# Reviewing replacements in an exonuclease minibinder

Target, an exonuclease: MANARPPDPAGLPWVLDVEASGFGRGSYPIEVGFVGPAGEVGCTLIQPETDWTSWDPAAARIHGIARELLLMHGKPVDVVARLLNEQLAGQVVYCDAWAHDYVWLARLFDAADMAPAFRLCDLRELLVQDELDRFDAVRERVRRDLASPRHRASADARVLQLSVAAVRRGG

Starting minibinder: MRIMTKKQREALKVIGRKAYAIMEAKFDPDMTEEERKLVKKFVETADYYGLLLSYDSAYDFLFKN

Structure prediction before any mutation:
Amino acid sequence: MANARPPDPAGLPWVLDVEASGFGRGSYPIEVGFVGPAGEVGCTLIQPETDWTSWDPAAARIHGIARELLLMHGKPVDVVARLLNEQLAGQVVYCDAWAHDYVWLARLFDAADMAPAFRLCDLRELLVQDELDRFDAVRERVRRDLASPRHRASADARVLQLSVAAVRRGG
Amino acid sequence: MRIMTKKQREALKVIGRKAYAIMEAKFDPDMTEEERKLVKKFVETADYYGLLLSYDSAYDFLFKN
Repeated sequence: MANARPPDPAGLPWVLDVEASGFGRGSYPIEVGFVGPAGEVGCTLIQPETDWTSWDPAAARIHGIARELLLMHGKPVDVVARLLNEQLAGQVVYCDAWAHDYVWLARLFDAADMAPAFRLCDLRELLVQDELDRFDAVRERVRRDLASPRHRASADARVLQLSVAAVRRGG
Repeated sequence: MRIMTKKQREALKVIGRKAYAIMEAKFDPDMTEEERKLVKKFVETADYYGLLLSYDSAYDFLFKN
């Protein structure tokens, strides 16, 4: 059958990344970040709901965010959901860990009693097989070239966005 | 307006229990192609029928009823 490549968006794709308290049941989103094709950037910590209490030390070693920081400086779920909907309304937004980001965003939007106004899609849908085969190497190069000392959600989203563009150019 | 029949609901639960186990065991980049396809089918089908499933609500849907 035809291996139709998704149409190239007008420039860079919208990309989103989610950091979570841990894995599996009881886990919740703690940070969300996005980048857009015209240089849009958003990144915010998410204040845990009262019953969002799980905390996985292994995940914390990766994301480097203390739970106390979320309680003190995170935005409430309704504020975050509204921000995402305002910035991303009507867009197709891509992510690397699609199924996991989907279920964590679902917890956010359910807690906010809102529905997403955007569509979350698997980043792999933008790439043909040859590009998929090279993506991890390109992603590591882009991450290194950006020289970001932090693993924040918007920084990770930017790496992914630029990596899609780079791999599509043959890099 | 997208209403799931009993047959569709049971079929989704069969796929979903397998997908859920994979999602609890592996982060997305570590999945095989076959595992990713199964997980994607579950989440996309649930989404098509308007089920905004988190880990916890998926558990309730799959195992508590």

All structures and binding outcomes here were computed predictions, not measurements.

## 1. F27->D and K40->I

The predicted effect of F27->D with K40->I was negative. Binder F27 had nestled among target F23, A97, H100 and W104, whereas aspartate reached only F23. Isoleucine stayed against target W98 but lost the lysine's salt bridges to D122 and E125. Either loss could have been responsible, and the starting design remained the incumbent.

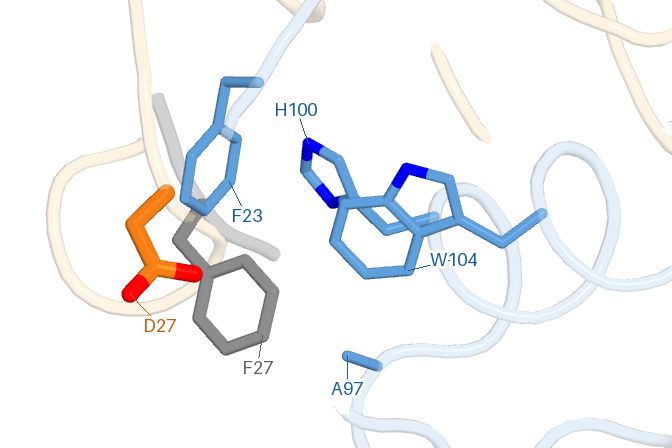
F27->D beside target F23, A97, H100 and W104, with the old side chain gray, the new one orange and target residues blue. Each close-up shows one of several predicted models, with close polar atoms joined by dashes; a bond that most other predictions lack is treated as absent in the text.

## 2. Y55->F

With Y55->F, predicted affinity rose sharply, making this variant the incumbent. In the binder's third helix, phenylalanine kept the contacts with target G24, V103 and W104, and rested against H100 instead of hydrogen bonding to it. Binder P29 also met target D96 and A97. The ring apparently mattered more here than the hydroxyl.

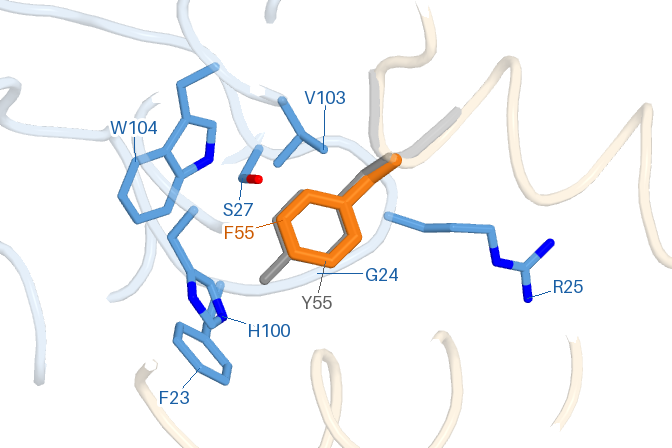
Y55->F among target G24, H100, V103 and W104.

## 3. K26->Y

The loop replacement K26->Y came out behind in the prediction and was dropped. Both residues made a backbone hydrogen bond to target H100, so the contacts did not explain the decline.

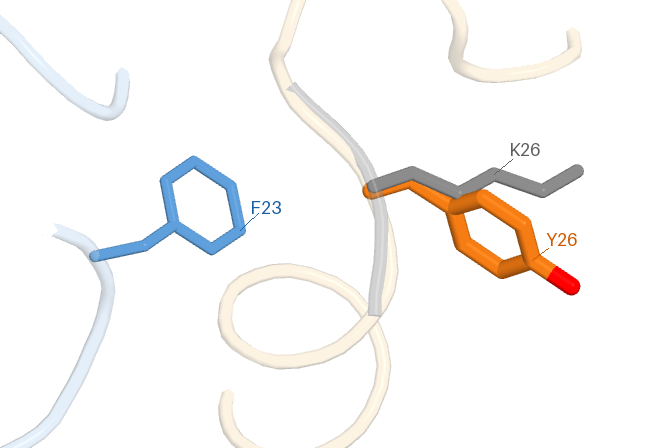
K26->Y shown with target F23.

## 4. E24->M

E24->M, in the binder's first helix, underperformed badly in silico and was discarded. Glutamate had grazed target F23, G24 and R25, while methionine settled against G24. Elsewhere, binder K64 approached the similarly charged target R25, and binder K40 lost its packing against target D122. These indirect shifts may have outweighed the added contact.

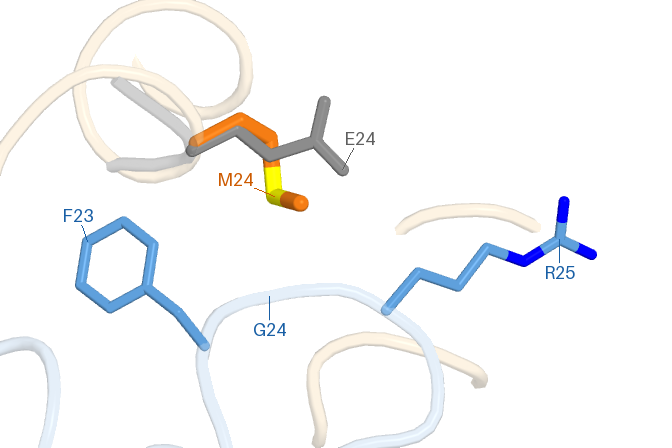
E24->M beside target F23, G24 and R25.

## 5. K40->Q and F55->Y

The variant carrying K40->Q and F55->Y was predicted to bind much more weakly, so the incumbent stood. Neutral glutamine still touched target W98 but could not form the salt bridges to D122 and E125. Tyrosine restored the hydrogen bond to target H100, while binder D28 lost its salt bridge to target R124. Since this reversed round 2, the lost charge could not be blamed alone.

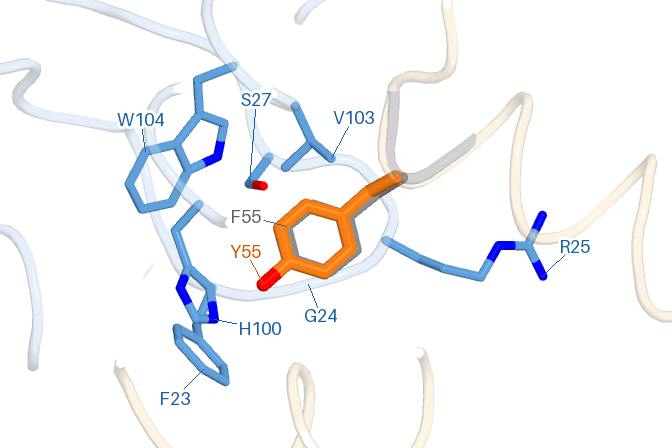
F55->Y among target G24, H100, V103 and W104.

## 6. R36->W

Predicted affinity fell with R36->W, in the binder's second helix, and the replacement was not kept. Tryptophan removed a positive charge near target R124 and spread across W98, D122 and R124, which looked favorable. Binder P29 lost contact with target D96, but the contacts gave no clear explanation.

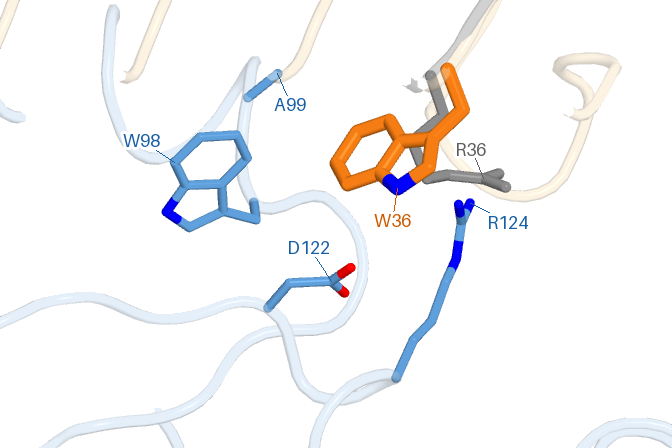
R36->W near target W98, D122 and R124.

## 7. F27->L, V43->L and F55->Y

Together, F27->L, V43->L and F55->Y came out ahead in the prediction, and all three entered the incumbent. Binder V43 had touched target W98 and Y102, and the longer leucine also reached A99 and V103. Binder L27 kept target F23 and H100 but gave up A97 and W104, while binder Y55 regained its hydrogen bond to H100. Fuller coverage of the target's hydrophobic helix plausibly helped, although no replacement was isolated.

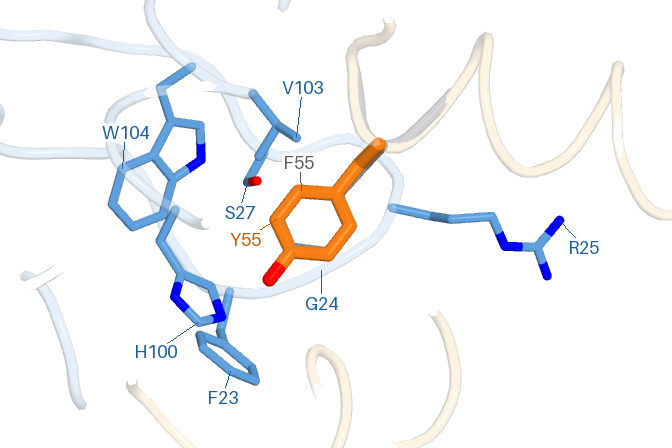
F55->Y shown with target G24, H100, V103 and W104.

## 8. E24->M and P29->S

E24->M paired with P29->S outperformed the incumbent in silico and took its place. Binder M24 only skimmed target F23 and G24, and serine loosened the proline's contact with target R124. Binder D56 gained contact with target R25, but these small shifts did not clearly account for the gain. E24->M had been unfavorable in round 4, so either its effect depended on context or the serine outweighed it.

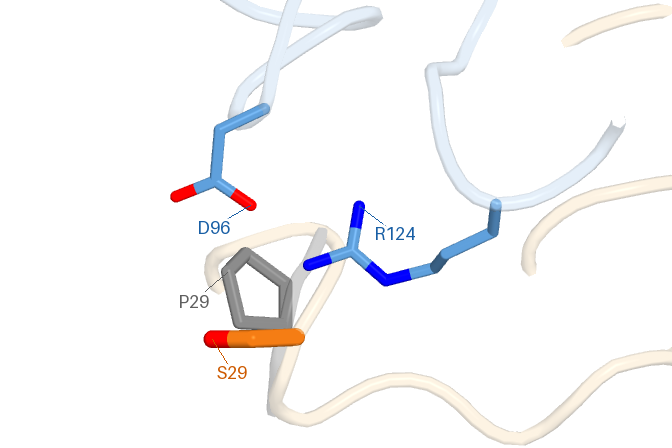
P29->S near target D96 and R124.

## 9. D28->W and Y55->N

D28->W with Y55->N had a strongly negative predicted effect, and neither was retained. The variant could not be placed reliably on the target. Binder D28 had hydrogen bonded to the backbone of target W98 and A99, a role that suits a small carboxylate far better than a bulky indole. Asparagine also removed the ring that had lain against target V103 and W104. Either change might have undone the fit.

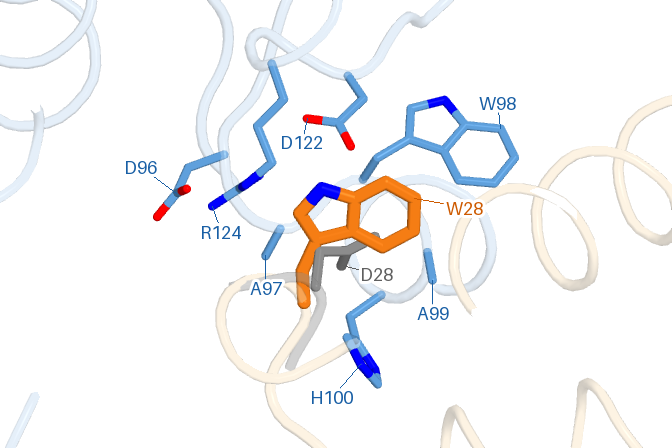
D28->W laid onto the incumbent's pose, near target A97, W98, A99 and H100.

## 10. L27->H and D28->I

Predicted affinity fell steeply with L27->H and D28->I, leaving the incumbent in place. Histidine preserved the leucine's contact with target H100. Isoleucine lay against target A97 and H100, but the hydrogen bonds to the W98 and A99 backbone disappeared, and binder M23 came away from target A99 and V103. This again suggested an anchoring role for the aspartate, without isolating it.

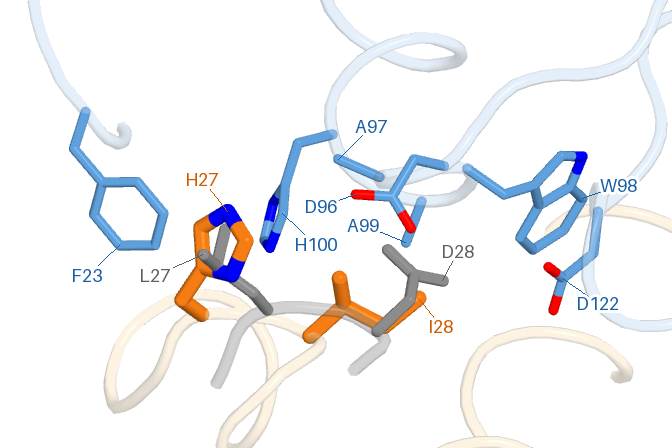
D28->I and L27->H beside target F23, A97, W98, A99 and H100.

## 11. K26->S and Y55->W

The pairing of K26->S and Y55->W finished far behind in the prediction and was set aside. Serine retained the backbone hydrogen bond to target H100. Tryptophan covered target G24, H100, V103 and W104 without the tyrosine's hydrogen bond. Phenylalanine had fared well without that bond, so excess bulk was a likelier cause, though the serine may have contributed.

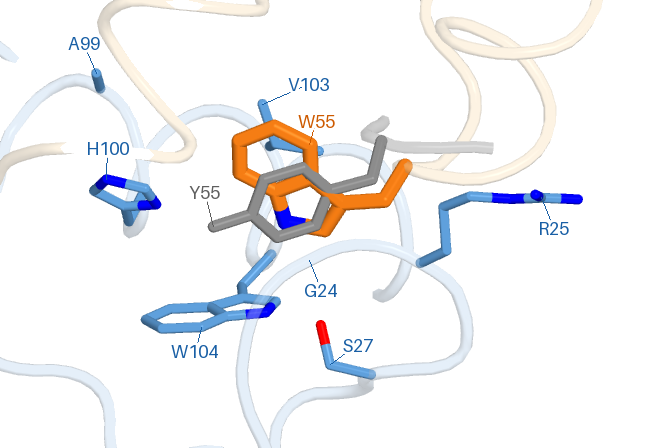
Y55->W among target G24, H100, V103 and W104.

## 12. Y20->R and L43->K

With Y20->R and L43->K, the design was predicted to bind far more weakly and was rejected. No dependable bound arrangement emerged. Binder L43 had sat against target W98, Y102 and V103, where burying a lysine's charge would probably be costly. Arginine, replacing a tyrosine that had brushed target R25, may have added repulsion.

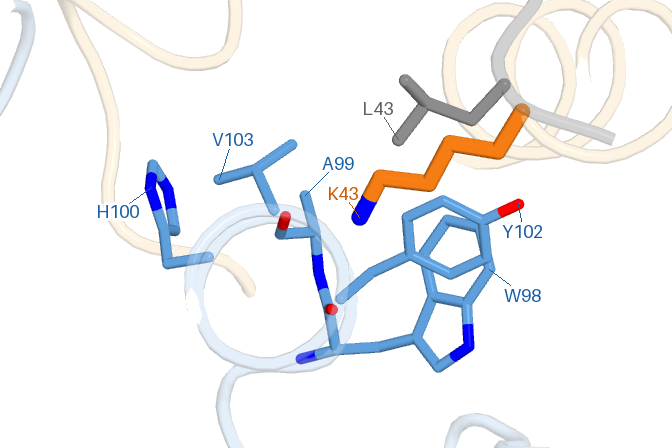
L43->K laid onto the incumbent's pose, near target W98, Y102 and V103.

## 13. Y55->M and D56->T

Y55->M with D56->T underperformed in silico, and the incumbent stayed. Methionine touched target G24, R25 and V103 but lost W104 and the hydrogen bond to H100. Threonine bonded to the backbone of target R25 instead of G26 and gave up the salt bridge to R107. The missing ring, the missing charge or both could have mattered.

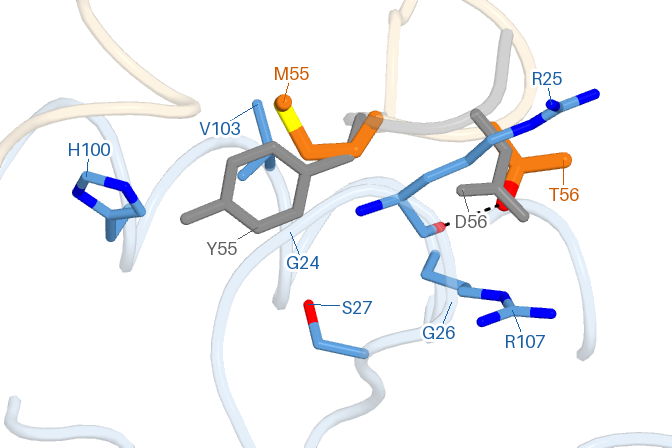
Y55->M and D56->T with target R25, G26, H100, V103 and R107.

## 14. L52->K, L53->F and D56->E

The predicted effect of L52->K, L53->F and D56->E was strongly negative, and none was carried forward. The variant's placement was uncertain, leaving only the old contacts to interpret. Lysine put a charge where binder L52 had met target Y102, A106 and P116, and phenylalanine enlarged a peripheral residue. Glutamate kept the aspartate's charge, but its length may have disturbed the links to target G26 and R107.

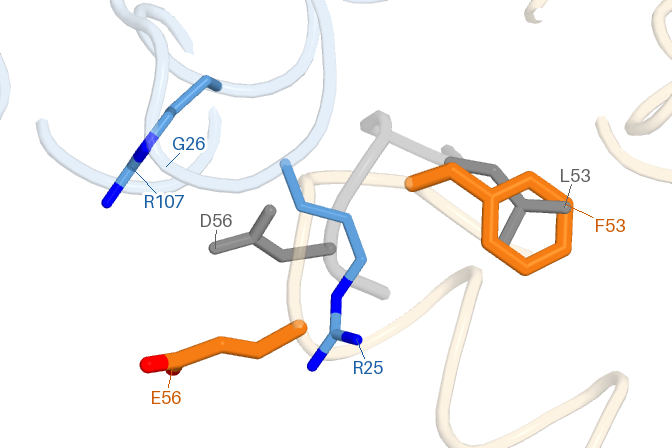
D56->E and L53->F laid onto the incumbent's pose, with target R25, G26 and R107.

## 15. L43->S and Y55->I

Under L43->S and Y55->I, predicted affinity dropped sharply, so the incumbent was kept. The prediction gave no trustworthy complex. Small, polar serine probably left target W98 and Y102 poorly covered, and branched isoleucine may have been a poor substitute for a flat ring beside target G24 and W104.

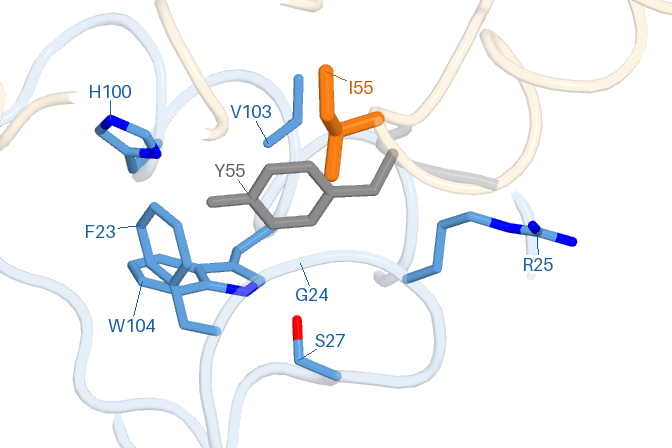
Y55->I laid onto the incumbent's pose, among target G24, H100, V103 and W104.

## 16. L43->F and L53->E

L43->F combined with L53->E came out far behind in the prediction and was not adopted. Its binding geometry was unresolved. Phenylalanine may have crowded target W98 and Y102, while glutamate brought a charge to a position bordering target Y102, V103 and A106. Their effects could not be separated.

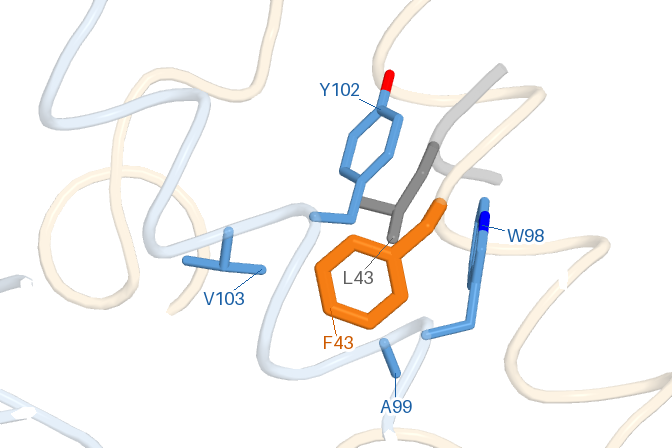
L43->F with target W98, A99, Y102 and V103.

## What the target wanted from a binder

The best design came from round 8 and was predicted to bind far more tightly than the start. It carried E24->M, F27->L, P29->S and V43->L, with position 55 back at tyrosine.

Final sequence: MRIMTKKQREALKVIGRKAYAIMMAKLDSDMTEEERKLVKKFLETADYYGLLLSYDSAYDFLFKN

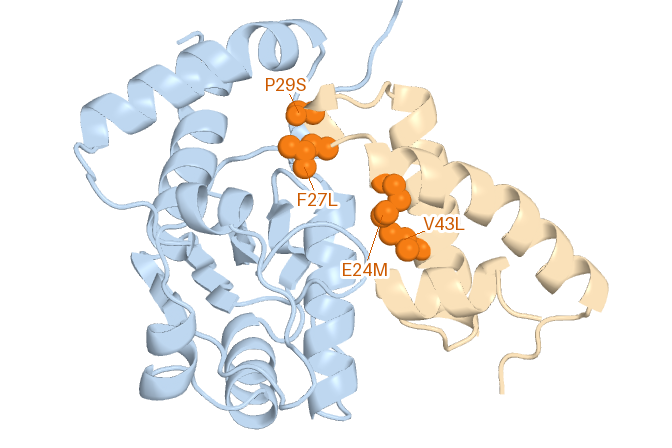
The final complex, with the target pale blue, the binder pale orange and side chains that differ from the start as orange spheres.

The predictions favored nonpolar coverage of the target helix bearing W98, Y102, V103 and A106, supplied by binder M23, L43 and L52. Leucine suited binder position 43, and phenylalanine or tyrosine suited position 55, beside target G24, H100 and W104. Binder position 27 was hydrophobic in every incumbent.

Around that core, the favored designs kept their polar anchors: binder D28 against the backbone of target W98 and A99, binder D56 against target G26 and R107, and binder K40 paired with target E125.

The predictions disfavored K26->Y and R36->W individually, as well as E24->M when tried alone. They also argued against replacing the polar anchors, placing charges at binder positions 27, 43, 52 or 53, using serine or phenylalanine at 43, or straying from phenylalanine and tyrosine at 55, although these cautions all rested on combined replacements.